Nanobody variants against a DUF4142 domain-containing protein

The target was a DUF4142 domain-containing protein from Rhodanobacteraceae.

Target sequence: MRTFASLIIALFLAGTASAESARSSAADTDFVRKASSGNLTEIALGKLAADQASSDDVKKYAAQMVIDHSRSNEQLGKLAGSKGIQIATAPDVAQQQDIDRLKGLDGANFDRAYSDLMLRSHKLTSGLYELEATKGEDTEIRAFAHDTLPLLREHEKLADSLPPF

Starting nanobody, numbered sequentially along the chain: QLQLVESGGGLVQAGGSLRLSCTASGSVWALGWFRQGPGKEREFVASIRVGGGNTYYADSVKGRFTISRDNAKNTLYLQMNSLKSEDTAVYYCAALTRSPYQGLIIHWGKGTRVTVSS

This is the structural model for those sequences.
Amino acid sequence: MRTFASLIIALFLAGTASAESARSSAADTDFVRKASSGNLTEIALGKLAADQASSDDVKKYAAQMVIDHSRSNEQLGKLAGSKGIQIATAPDVAQQQDIDRLKGLDGANFDRAYSDLMLRSHKLTSGLYELEATKGEDTEIRAFAHDTLPLLREHEKLADSLPPF
Amino acid sequence: QLQLVESGGGLVQAGGSLRLSCTASGSVWALGWFRQGPGKEREFVASIRVGGGNTYYADSVKGRFTISRDNAKNTLYLQMNSLKSEDTAVYYCAALTRSPYQGLIIHWGKGTRVTVSS
Repeated sequence: MRTFASLIIALFLAGTASAESARSSAADTDFVRKASSGNLTEIALGKLAADQASSDDVKKYAAQMVIDHSRSNEQLGKLAGSKGIQIATAPDVAQQQDIDRLKGLDGANFDRAYSDLMLRSHKLTSGLYELEATKGEDTEIRAFAHDTLPLLREHEKLADSLPPF
Repeated sequence: QLQLVESGGGLVQAGGSLRLSCTASGSVWALGWFRQGPGKEREFVASIRVGGGNTYYADSVKGRFTISRDNAKNTLYLQMNSLKSEDTAVYYCAALTRSPYQGLIIHWGKGTRVTVSS
């Protein structure tokens, strides 16, 4: 007869949902959004390079980025979905500014800008994944970050091997 | 302001050797050599990434030219061996610097002449 009994029932239901959600920390959730936004950005940049790059080495690297980051984002999306965590649906503002800047370039200017951006972004992304792999609270999200790190380190090595000129 | 000072050009007989030098006056992300032969466009020769030390060569010079860097002197070298008449060119030092607003910016030296006589 009292709304108190309804609140107790709702608290128990909210309690069980909160317990499942509490296994993913705010840091884990932030990692998922940043990782997904990064994947979308790398895919967009890699597709742009197919049209605008002049170096075969850059085109090969960019094609690999599209493949690897698409696969990684699919895996991340399945993981996030199983936990009720929202992934990014677009690059963030700074990432979109980088995409827009590269759209305005072609030939050697595109190649230099793309190669520099790939090296810088993969250094930052490796740091993001390292932090989650060591400090993440959600076991499955932490494992995803750990298992993806070798690929990101290889991407960084490949970016460093692109001709600077 | 970054300054690039080249030296080591000259006249040499085919089959001979020269070493070019380029001193950079500031921090650089990468250094390289380009050349421009008579009636030709400027073309890439060799480059080195600062920090990682990766080197890159044009196919026409691979195995004959060696790029290196002396970090203490902030000096780039190009050792040119087994020189051919086709190597006759003005050789330019180039540097890349990182700008937070413009990304990588290319800087050019004034060039040093290499003439390979038969």

All structures and all effects of sequence changes were inferred from computed predictions, and none was measured.

After G32L, the first step, the nanobody was predicted to bind more loosely. Its Gly32 had only grazed the target's terminal Phe165, and with leucine the complex could not be modelled reliably. Glycine has no side chain, so it may have left room that the phenyl ring needed. The starting sequence remained the template, the design on which further mutations were made.

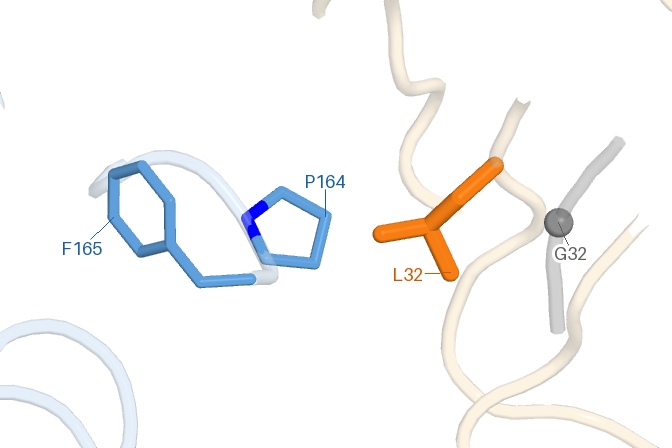
G32L near target Pro164 and Phe165, with the old residue in gray, the new one in orange and the target's residues in blue. Each close-up shows one of several predicted models, with close polar atoms joined by dashes; the discussion ignores those that don't recur across predictions.

There was reason to expect that R49A made binding weaker. Binder Arg49 had formed a salt bridge with target Asp160 and a hydrogen bond to the backbone of target Leu162. An alanine side chain can do neither, which may explain why the variant's placement was uncertain. The template kept its arginine.

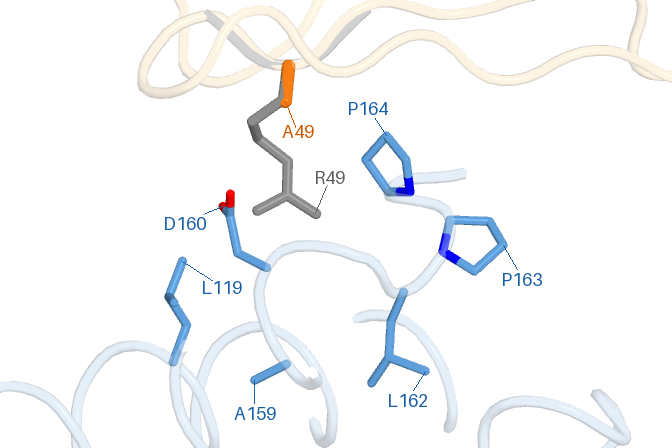
R49A laid onto the template's pose, with target Leu119, Asp160, Leu162 and Pro164.

A30I, applied to the template, yielded a much looser predicted binder and was dropped. Binder Ala30 had rested against target Pro164, whereas the isoleucine variant had no dependable binding mode. A methyl group probably suited the space beside the proline ring better than a larger, branched side chain did.

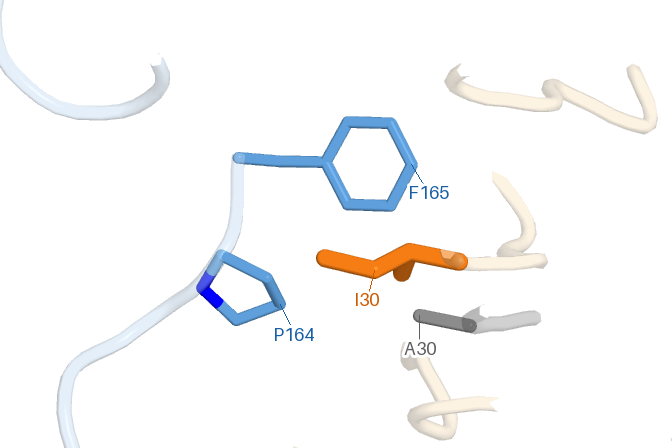
A30I beside target Pro164 and Phe165.

I106F made little difference to predicted binding. Binder Ile106 had lain against target Phe165, and phenylalanine kept that contact while also reaching target Arg112. Elsewhere, binder Trp29 gained contact with target Asp116, and binder Ala30 with target Phe165. The position seemed to accept either hydrophobic side chain, but the added contacts brought no clear benefit, and isoleucine stayed.

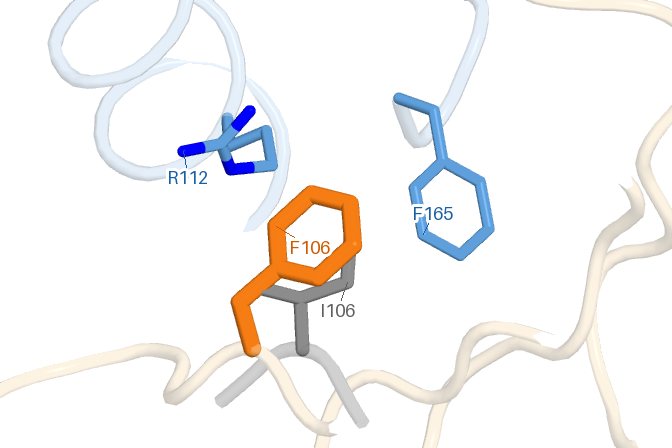
I106F with target Arg112 and Phe165.

The next mutation was Y56K, and its predicted effect was a looser hold on the target. Binder Tyr56 had stretched along target Ser161, Leu162, Pro163 and Pro164, hydrogen bonding to the backbone of Leu162. With lysine, no trustworthy arrangement emerged. A flexible, charged chain was presumably a poor substitute for a broad ring against this largely nonpolar stretch, and tyrosine was retained.

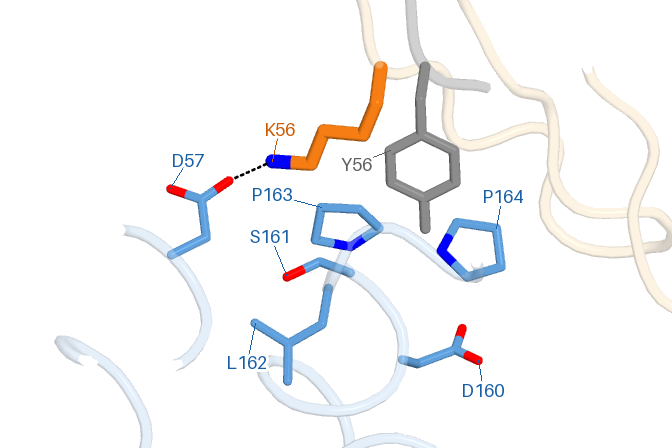
Y56K with target Asp57 and the stretch from Asp160 to Pro164.

Under W29T, predicted affinity went up sharply, and the variant became the template. Binder Trp29 had leaned on target Leu119 and Pro164, while Thr29 made no consistent contact with the target. Binder Ile106, meanwhile, gained contact with target Arg112. The contacts alone did not explain so large a gain, although the bulky indole may have kept the rest of the nanobody from seating well.

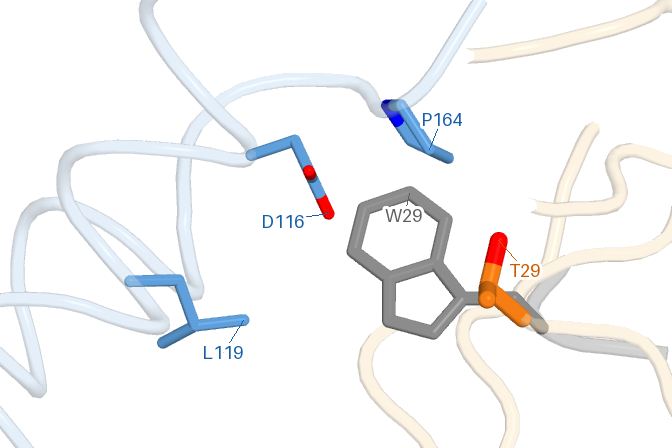
W29T near target Asp116, Leu119 and Pro164.

After G52S, the nanobody was predicted to bind more tightly. Binder Gly52 had had no regular partner on the target, but serine formed a hydrogen bond to target Asp160. At the same time, binder Arg49 and Asn54 lost hydrogen bonds to that residue's backbone. A small hydroxyl is a good partner for a carboxylate, and the exchange appeared favorable overall. Ser52 joined Thr29 in the template.

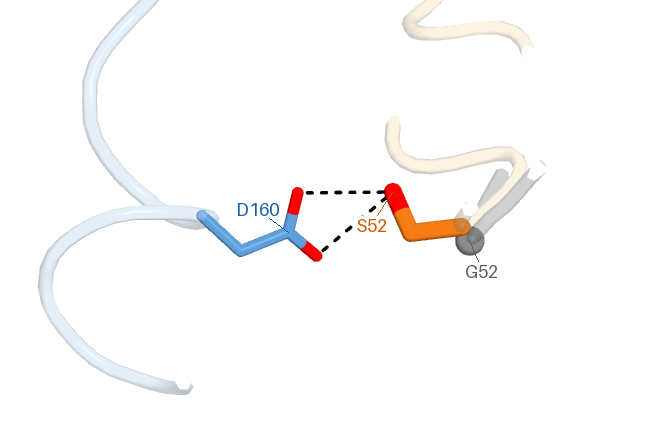
G52S beside target Asp160.

There was reason to expect that R49G made binding much weaker. In the updated template, Arg49 lay against target Leu119, Asp160 and Pro164, and still made its salt bridge to Asp160 and its hydrogen bond to the Leu162 backbone. Glycine removed the whole side chain, which plausibly accounted for the lack of a well-defined complex. The mutation was discarded.

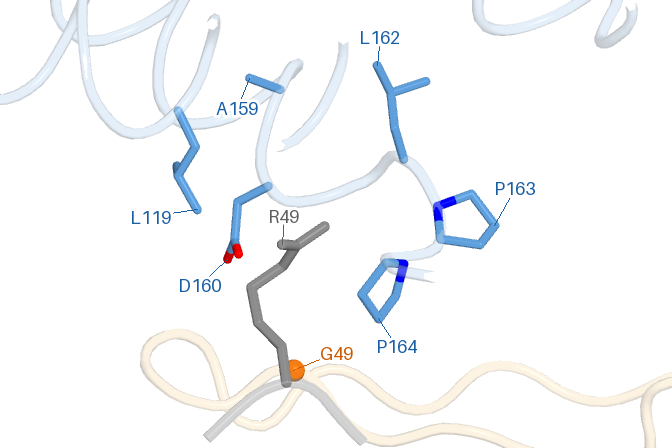
R49G laid onto the template's pose, with target Leu119, Asp160, Leu162 and Pro164.

R98I yielded a far looser binder in the prediction and was not kept. Binder Arg98 had formed a salt bridge with target Asp116 while lying against target Arg120, despite their like charges. Isoleucine only brushed those two residues. Losing the salt bridge and the long side chain's reach apparently cost more than any relief from repulsion could repay.

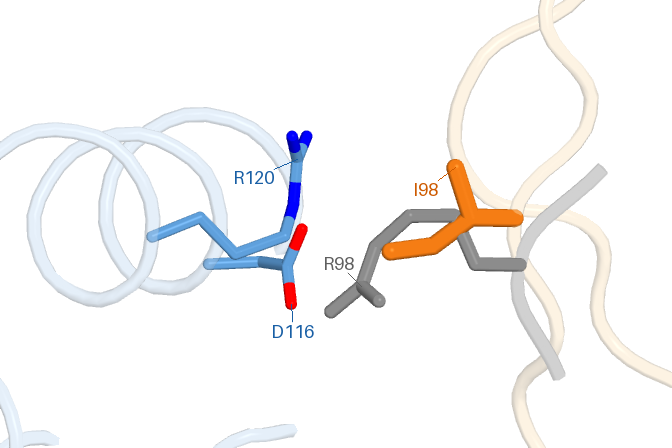
R98I with target Asp116 and Arg120.

G32I made predicted binding much weaker, leaving the template unchanged. Binder Gly32 had again been in faint contact with target Phe165, and the isoleucine variant could not be placed with confidence. Together with the leucine result, this suggested that there was little room for a bulky side chain here, even a hydrophobic one.

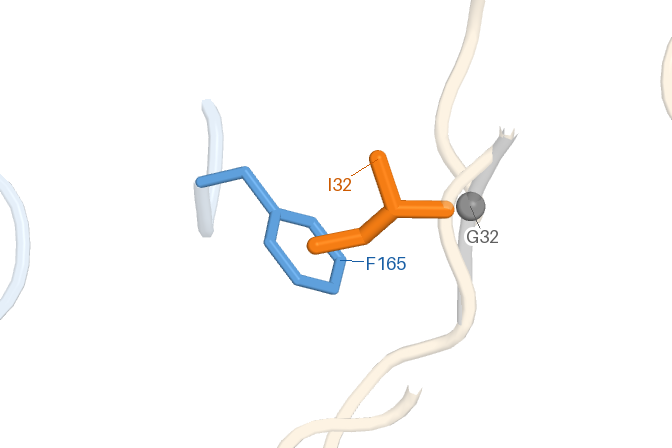
G32I laid onto the template's pose, with target Phe165.

The mutation in the following step was L31I, and the predicted hold on the target was neither tighter nor looser. Both leucine and isoleucine at this binder position made only glancing contact with target Phe165, although binder Phe44 gained contact with that ring. Exchanging similar side chains with so little part in the interface seemed to matter little. The template kept Leu31.

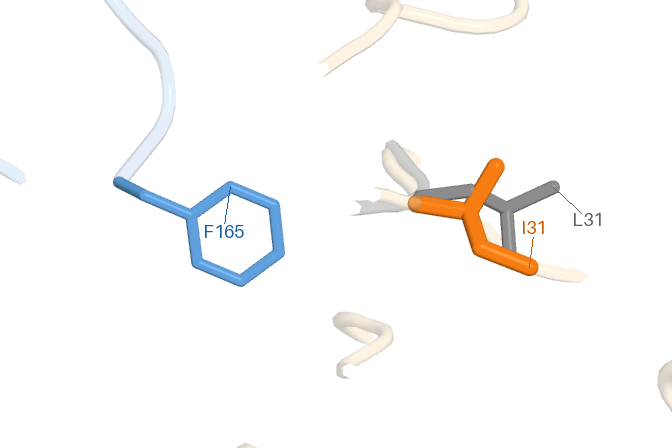
L31I near target Phe165.

Under R49F, predicted affinity went down steeply, and the variant was set aside. The contacts of binder Arg49 with target Leu119, Asp160, Leu162 and Pro164 gave way to an uncertain pose. Phenylalanine offers bulk but no charge or side-chain hydrogen bonds, so size alone did not appear to be enough.

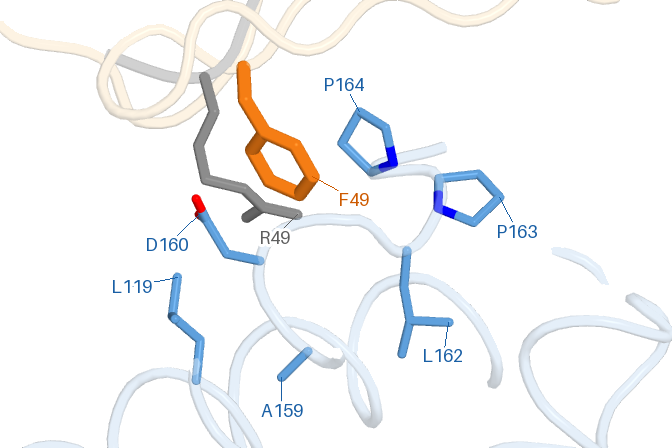
R49F among target Leu119, Asp160, Leu162 and Pro164.

After R49I, the nanobody was expected to bind far more loosely, so Arg49 stayed in the template. No reliable complex was obtained. Isoleucine might have suited the nonpolar target residues Leu119 and Pro164, but it lacks arginine's reach and cannot pair with target Asp160.

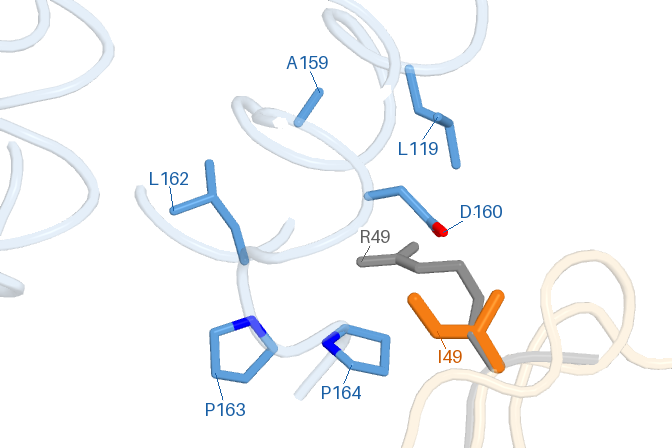
R49I laid onto the template's pose, with target Leu119, Asp160, Leu162 and Pro164.

There was reason to expect that R49L made binding far weaker, and it was not carried forward. Leucine, like the other replacements for binder Arg49, left the binding mode unresolved. Small, aliphatic and aromatic residues had all fared poorly, pointing to a shared cause in the loss of the salt bridge to target Asp160 and the hydrogen bond to target Leu162.

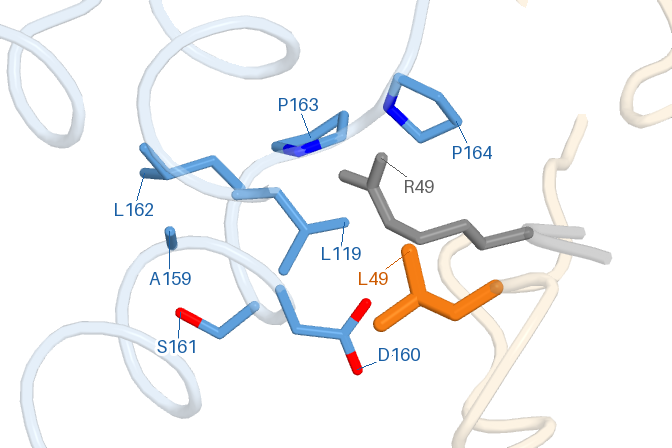
R49L laid onto the template's pose, with target Leu119 and the stretch from Ala159 to Pro164.

G103E, applied to the template, yielded a tighter predicted binder and was kept. Neither glycine nor glutamate at this binder position touched the target consistently. However, binder Gln102 gained a hydrogen bond to target Arg120, and binder Asn54 settled against target Asp160. Glutamate may have restrained its loop or complemented the target's arginines from a distance, but the contacts did not establish a mechanism.

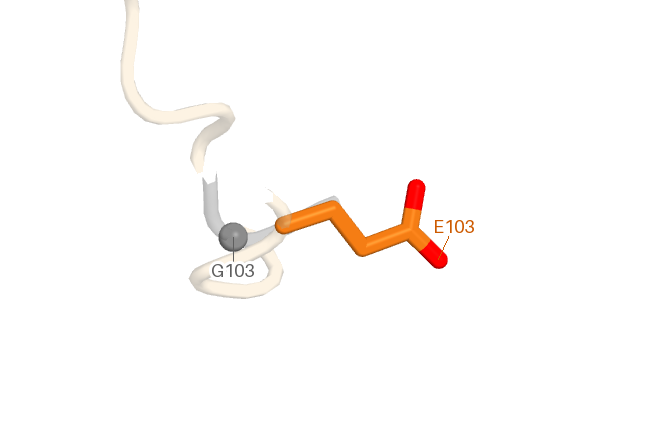
G103E, with no target residue close enough to be drawn.

The best design overall was W29T/G52S/G103E, which had a confidently modelled interface and was predicted to bind much more tightly than the starting nanobody.

Final sequence: QLQLVESGGGLVQAGGSLRLSCTASGSVTALGWFRQGPGKEREFVASIRVGSGNTYYADSVKGRFTISRDNAKNTLYLQMNSLKSEDTAVYYCAALTRSPYQELIIHWGKGTRVTVSS

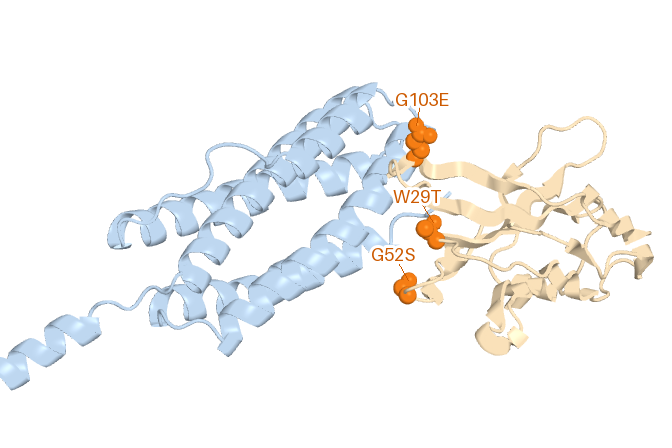
The whole final complex, with the target in pale blue, the nanobody in pale orange and the W29T/G52S/G103E side chains as orange spheres.

Overall, the predictions favored a binder that surrounded the target's C-terminal tail without crowding it. Binder Ala30, Phe34, Ser47, Ala94, Leu96 and Ile106 gave target Phe165 a mostly hydrophobic setting, with phenylalanine also tolerated at 106, while the aromatic binder Tyr56 covered target Ser161 to Pro164. Two arginines appeared to anchor the interface, binder Arg49 at target Asp160 and binder Arg98 at target Asp116. Around these, the predictions preferred a binder with a hydrogen-bonding serine at 52, threonine over tryptophan at 29 and glutamate over glycine at 103, the last two without steady contacts of their own. They disfavored bulky side chains at binder positions 30 and 32, lysine at 56, and every tested replacement of either anchoring arginine.